The target is a permuted papain-like amidase of the YaeF/YiiX (C92) family, from Bacillaceae.

Target sequence: MANVYILLTKTGTFFSQAIGLYTKEPYNHVSISIDKELTELYSFGRKKTCNPLRAGFVKENIQDGVYAKFPDTTCEVYALQVSKRQKEKIERTIRHFKQNKNDYRYNLLGIAAVPFGKSLERKYAYFCSQFVATVLKMAGIELWDKPLGLITPGEYRSTRLLQKVYEGPLSTYIATLTEEKPVSIQQKMIQV

Starting minibinder sequence: QSRRERAREVMRELREEVERGVGSDESIYAKLKYLFRHGTEENLDYLRRAHGFFPILDLDDDDQ

Computed backbone of the complex, before any changes:
Amino acid sequence: MANVYILLTKTGTFFSQAIGLYTKEPYNHVSISIDKELTELYSFGRKKTCNPLRAGFVKENIQDGVYAKFPDTTCEVYALQVSKRQKEKIERTIRHFKQNKNDYRYNLLGIAAVPFGKSLERKYAYFCSQFVATVLKMAGIELWDKPLGLITPGEYRSTRLLQKVYEGPLSTYIATLTEEKPVSIQQKMIQV
Amino acid sequence: QSRRERAREVMRELREEVERGVGSDESIYAKLKYLFRHGTEENLDYLRRAHGFFPILDLDDDDQ
């Protein structure tokens, strides 16, 4: 058996200026990693932090880009146990996105559709939670019984197949990994 | 009144674009941004359901 990892982050402050909307959604972004060190971390988001319309498939660096712009980013890290064959399918799917990244764009219309209850699964277009759910589905892993264009980042927190292994500042997660103790093992022992 | 009427029109246009599966990224982004900045209580349910996965829609970008 092997693992893949799901990273949920909240970068910056989301706040509706018009009506003072401050949601209780703890996280607004989700990424998938094939390693627990998050060095192979992928999602859909801004390709450049200064241009919201230049968005698509991205390899994320938790010490750079948007995460360097927002150093107080909070996160949760989840482990998903998969077969070796499922992990190979995930890696192959991610490789396809990497090799064809210029064909993909951010599914902004799809996000706009979610509150209307409409799943818009458009060719070559994804938003972050839709992308991660699609990668898992192509490996035979379905976490929900609903269309993937309706999956939000917050829903990753409520599935029984994902085991939380960390909660806190993103900067602290990396530091705990370099202390020569497996963070996931410590968390299992504490929870037991 | 004028802001309330404009928010209703933006929401109507956005619903139509969603239902037809059309709309440029620039058009959709501008409409979402307008609603997050200038929306009224009538848009509250929409904004709450849309807000929790919008790292791309950073309202601070437009202060410059």

All structures and outcomes here are computed predictions of the interface, and none has been tested by experiment.

The first round changes binder aspartate 25 to asparagine and proline 55 to aspartate, and computed binding goes up. In helix 2, Asp25 only grazes the target, whereas Asn25 hydrogen-bonds to the backbone of target Tyr106. In the loop after helix 3, Pro55 simply rests against target His29. Asp55 lies against target Asn28 and His29, hydrogen-bonds to His29 and Tyr106, and bonds through its backbone to Thr11. Replacing proline frees a backbone NH, and the new carboxylate probably suits this polar site, although this round cannot divide the credit. Both edits enter the baseline, the design on which further edits are made.

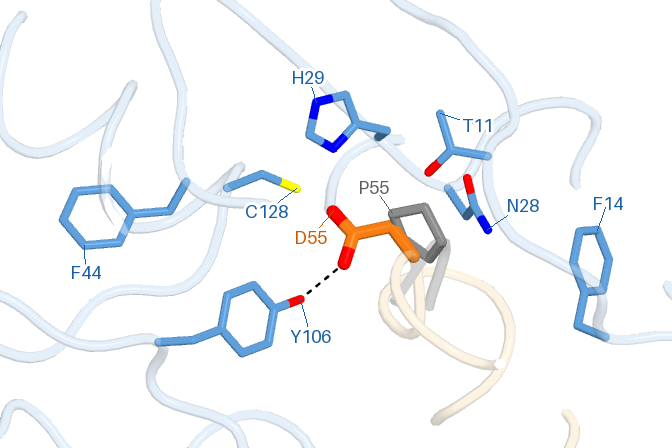
Binder proline 55 (gray) to aspartate (orange), with target residues in blue, including Thr11, Asn28, His29 and Tyr106. In every panel, a dashed line is a polar contact in that particular model; the text goes by what most predictions agree on, which may be fewer bonds.

Round two changes isoleucine 28 to valine in binder helix 2, and the design scores level with the baseline. Both side chains sit against target Leu108 and Leu109, so the extra carbon of isoleucine appears dispensable on this hydrophobic patch. The baseline keeps Ile28.

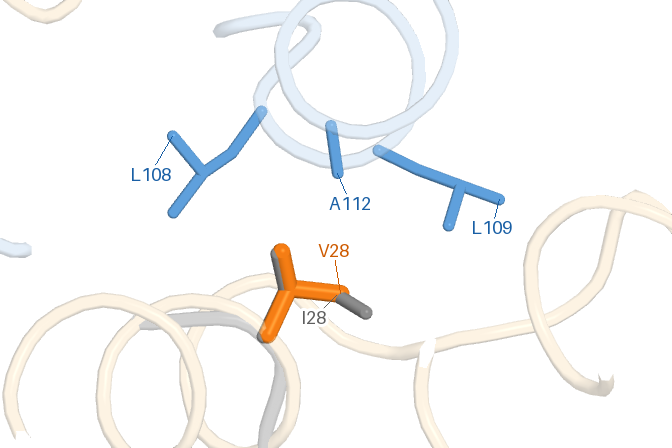
Binder isoleucine 28 to valine, beside target Leu108, Leu109 and Ala112.

In round three, binder phenylalanine 53 to methionine comes out ahead in the prediction. This loop residue retains its contacts with target Ile111, Val114, Thr152 and Pro153 but gives up Phe127 and Ile151. A flexible, nonpolar chain may fit this largely hydrophobic surface more comfortably than a rigid ring, even while touching less of it. Elsewhere, binder Phe36 trades a backbone hydrogen bond to target Ser16 for contact with Phe15. Met53 joins the baseline.

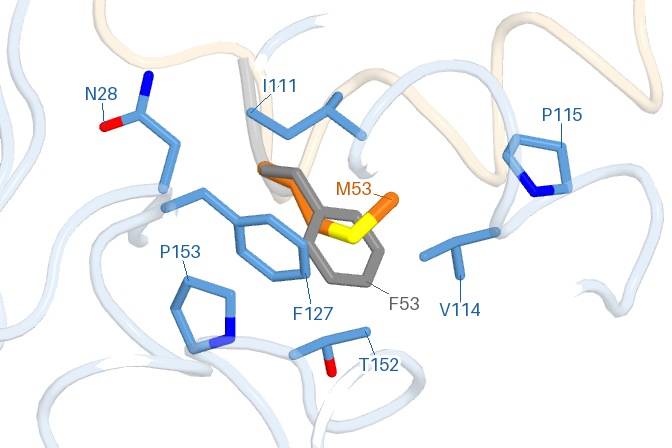
Binder phenylalanine 53 to methionine, among target Ile111, Val114, Phe127, Thr152 and Pro153.

Round four pairs tyrosine 29 to leucine with isoleucine 56 to glycine, and the binder scores below the baseline. Leu29 preserves the tyrosine's contacts with target Pro52, Leu53 and Leu108. Binder Ile56, however, nestles among target Gly45, Arg46, Ala55, Tyr106 and Leu108, and glycine leaves that space nearly empty. Neighboring binder Asp55 also loses its backbone bond to target Thr11. Lost packing and a looser loop are the likely causes, though neither edit is tested alone. Both are dropped.

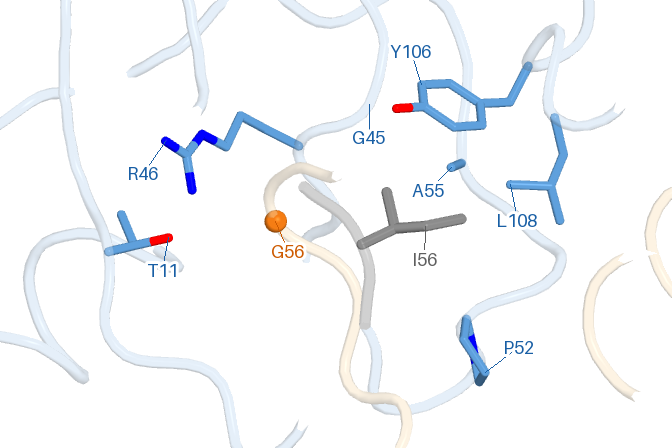
Binder isoleucine 56 to glycine, with target Gly45, Arg46, Ala55, Tyr106 and Leu108.

The binder edits of round five, glycine 39 to alanine and aspartate 58 to glutamine, are together computed to be unfavorable. Loop position 39 has no lasting contact with the target in either form. Asp58 makes salt bridges to target Arg46 and Lys69, which neutral Gln58 exchanges for contact with Gly12 and a hydrogen bond to Asn28. The lost charge pairing plausibly explains the decline, but alanine could also strain a loop shape that glycine permits. Neither edit is kept.

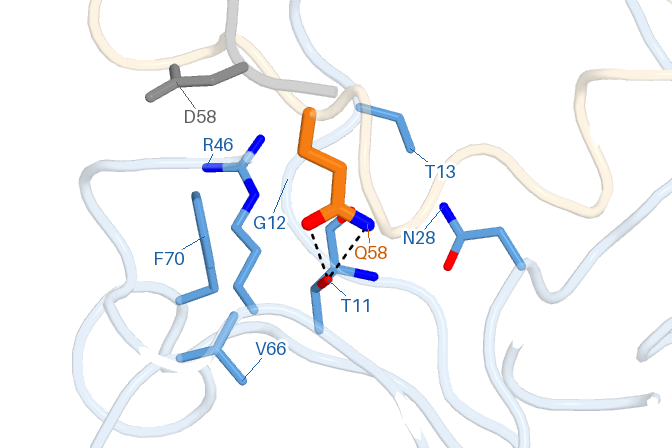
Binder aspartate 58 to glutamine, near target Gly12, Asn28 and Arg46.

Round six changes asparagine 25 to alanine and phenylalanine 36 to serine, both in binder helix 2, and computed binding goes down sharply. Ala25 cannot make the side-chain hydrogen bond to the backbone of target Tyr106. Phe36 lies against target Phe15, which the small, polar serine hardly reaches. Losing a polar anchor and a hydrophobic one from the same helix may account for the size of the fall, with their shares unknown. The baseline stands.

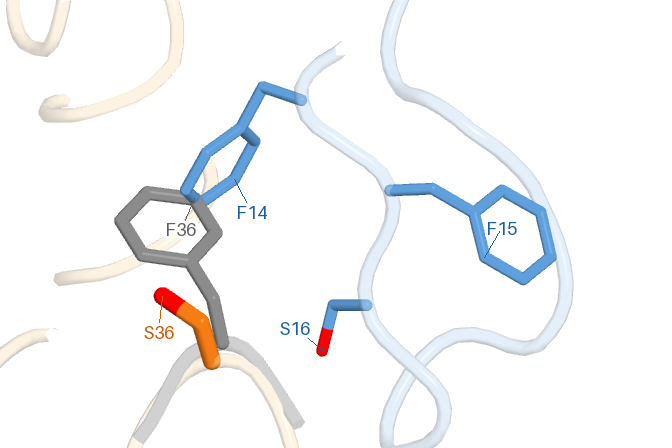
Binder phenylalanine 36 to serine, next to target Phe14, Phe15 and Ser16.

In round seven, leucine 32 to tryptophan in binder helix 2 comes out behind in the prediction. Leucine touches target Leu108, and tryptophan extends to Ile111 and Ala112 as well. Meanwhile, binder Leu14, Tyr29 and Leu44 lose touch with target Ala112, Leu108 and Leu21, respectively. The bulky ring may crowd its neighbors, so a wider reach at one position need not improve the whole interface. Leu32 stays.

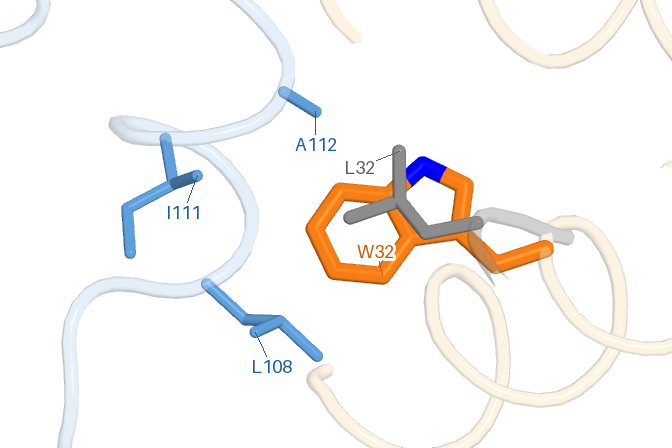
Binder leucine 32 to tryptophan, with target Leu108, Ile111 and Ala112.

Round eight returns to binder isoleucine 28 to valine, and computed binding is essentially unchanged. Valine again covers target Leu108 and Leu109. Binder Asn25 gains a hydrogen bond to the backbone of target Leu108, and binder Leu47 meets target Ile19, without evident benefit. The edit is not adopted.

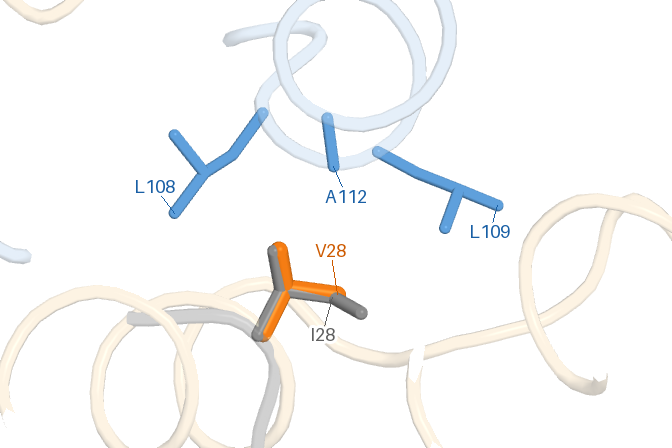
Binder isoleucine 28 to valine, shown with target Leu108, Leu109 and Ala112.

Round nine combines threonine 40 to isoleucine with aspartate 62 to histidine, and the pair is computed to be neutral. Neither of these binder loop positions engages the target consistently before or after, which probably explains why such different chemistry is tolerated. The baseline is unchanged.

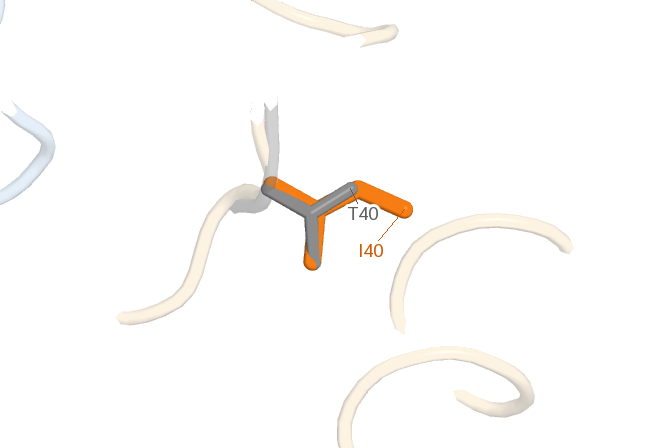
Binder threonine 40 to isoleucine, with no target residue near enough to draw.

With aspartate 60 to serine in round ten, the binder scores about the same as the baseline. Asp60 only brushes target Thr13, and Ser60 has no stable partner. Unlike binder Asp58, this aspartate forms no salt bridge to the target, so its charge seems to matter little. Asp60 remains.

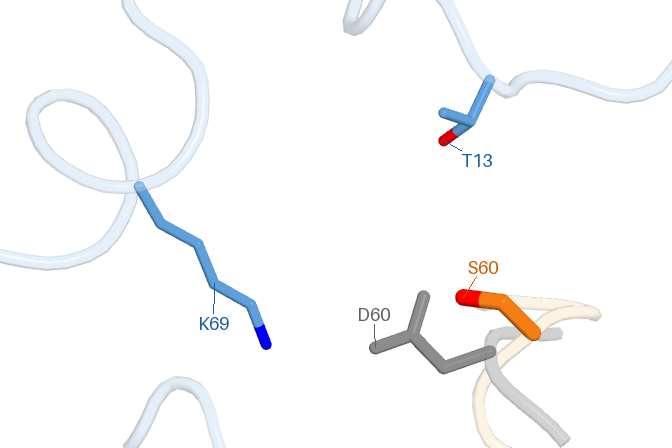
Binder aspartate 60 to serine, near target Thr13 and Lys69.

Round eleven changes binder threonine 40 to asparagine, and computed binding holds steady. Threonine has no regular contact with the target, and asparagine just skims target Ile19. Contacts shift elsewhere, with binder Ile56 gaining a backbone bond to target Arg46 and binder Phe54 losing one to target Asn28, to no clear net effect. The baseline retains Thr40.

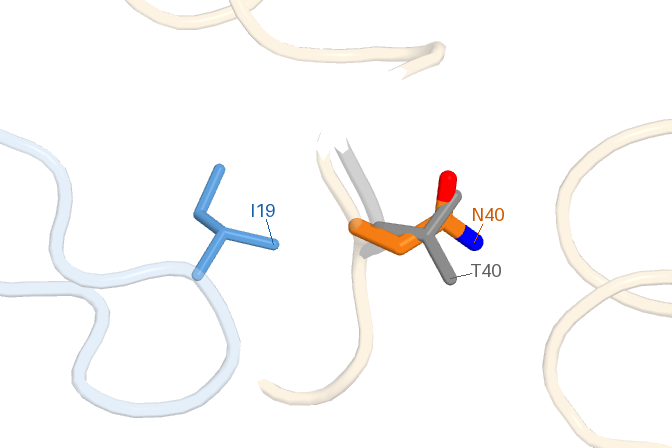
Binder threonine 40 to asparagine, beside target Ile19.

Round twelve changes tyrosine 46 to isoleucine and aspartate 55 to leucine, and the binder scores far below the baseline. From helix 3, Tyr46 hydrogen-bonds to the backbone of target Ala112 and leans on Pro115 and Phe116. The shorter isoleucine lacks the hydroxyl and scarcely reaches them. Leu55 still touches target Asn28 but makes none of the aspartate's hydrogen bonds. The binder shifts on the target, and its Arg49 loses a bond to the backbone of target Pro115. Weakening separate anchors at once probably allows this movement. Both edits are discarded.

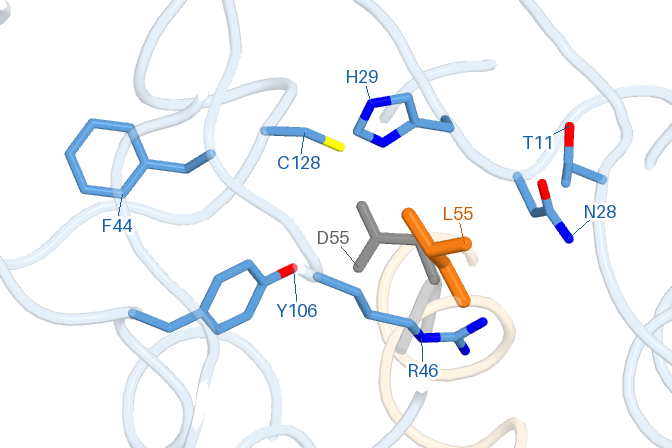
Binder aspartate 55 to leucine, among target Thr11, Asn28, His29, Arg46 and Tyr106.

In round thirteen, binder isoleucine 28 to valine and threonine 40 to asparagine together come out even in the prediction. Val28 keeps the contacts with target Leu108 and Leu109, and Asn40 again makes only a glancing approach to target Ile19. These individually neutral edits gain nothing from being combined, and neither is carried forward.

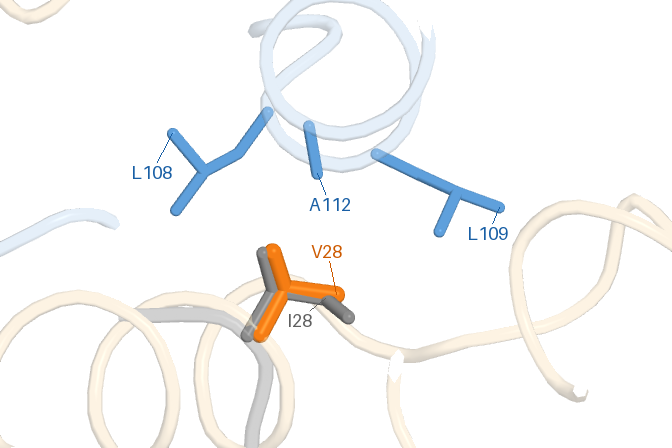
Binder isoleucine 28 to valine, alongside target Leu108, Leu109 and Ala112.

Round fourteen changes binder valine 18 to threonine and leucine 59 to threonine, leaving computed binding about where it was. In helix 1, Thr18 meets target Ala112, Ala113 and Phe116 just as valine does, and in the loop Thr59 inherits leucine's contacts with target Thr13 and Phe15. Threonine resembles valine in shape and carries a methyl group, which may supply enough nonpolar surface at both sites. The baseline stays as it is.

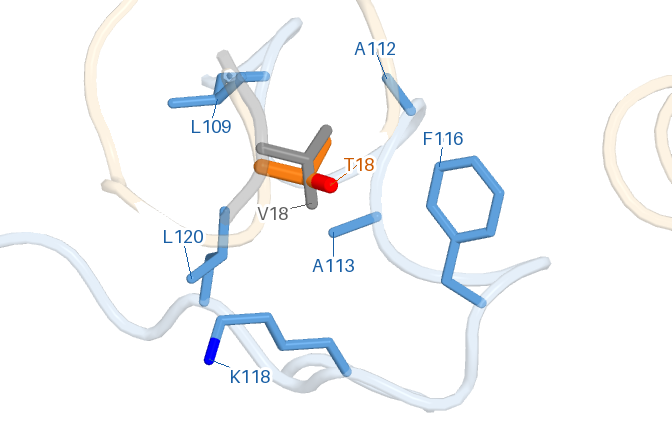
Binder valine 18 to threonine, with target Ala112, Ala113, Phe116 and Lys118.

Round fifteen makes the binder edit aspartate 55 to leucine on its own, and it is computed to be unfavorable. Leucine fits against target Thr11, Asn28 and His29, but the hydrogen bonds to Thr11, His29 and Tyr106 disappear. This isolates the value of Asp55 and suggests that the site needs a polar partner as well as a filled space. The decline is smaller than in round twelve, implying that the loss of binder Tyr46 adds to the damage there. Asp55 is retained.

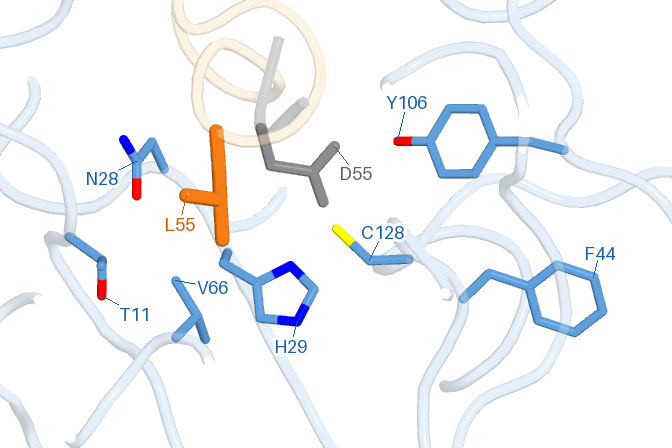
Binder aspartate 55 to leucine, with target Thr11, Asn28, His29 and Tyr106.

In round sixteen, binder asparagine 25 to aspartate and methionine 53 to histidine come out behind in the prediction. Asp25 touches target Leu108 but loses the bond to the Tyr106 backbone, perhaps because a carboxylate cannot donate a hydrogen bond as an amide can. His53 keeps methionine's contacts and adds target Phe127, yet places a rigid, polar ring on a mostly nonpolar surface. Binder Asp58 also loses its salt bridge to target Arg46. Either edit could be responsible, and neither is kept.

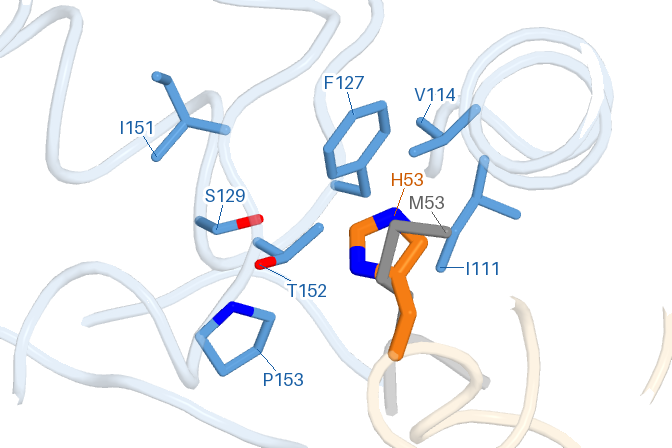
Binder methionine 53 to histidine, among target Ile111, Val114, Phe127, Thr152 and Pro153.

The best design overall is the baseline from round three, carrying aspartate 25 to asparagine, phenylalanine 53 to methionine and proline 55 to aspartate. It scores far above the starting binder, and its interface is predicted with confidence.

Final minibinder sequence: QSRRERAREVMRELREEVERGVGSNESIYAKLKYLFRHGTEENLDYLRRAHGMFDILDLDDDDQ

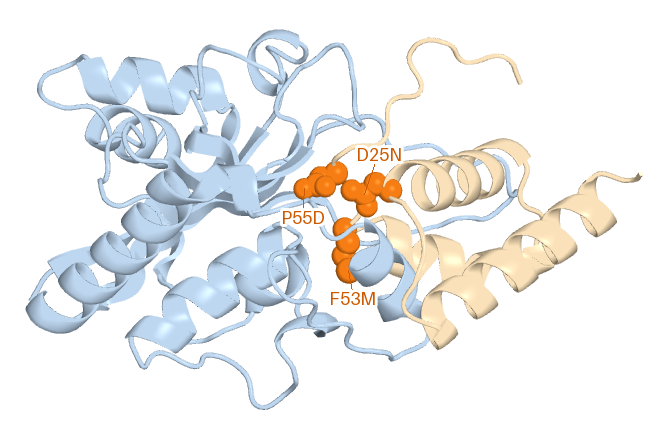
The final complex, with the target in pale blue, the binder in pale orange, and the changed binder side chains Asn25, Met53 and Asp55 as orange spheres.

Against this target, the predictions favor a binder whose loop after helix 3 matches both polar and nonpolar sites. The clearest evidence is for aspartate at position 55, hydrogen-bonding to target His29 and Tyr106, and for flexible methionine at 53, against target Ile111, Val114, Thr152 and Pro153. Paired edits suggest, less directly, a substantial hydrophobic side chain at binder position 56 and a negative charge at 58, facing target Arg46 and Lys69.

On the binder's helices, again judging from paired edits, the predictions favor a hydrogen-bond donor such as Asn25 for the backbone of target Tyr106, a large nonpolar residue such as Phe36 beside target Phe15, and Tyr46 to reach target Ala112, Pro115 and Phe116. Binder positions 18, 28 and 59 tolerate the substitutions that preserve their contacts, while the edits at 40, 60 and 62, with little or no target contact, bring no gain. The changes to avoid are a hydrophobic replacement for Asp55 and a side chain as bulky as tryptophan at 32, and probably also a ring at 53, a neutral residue at 58, or trimming the anchors at 25, 36, 46 and 56.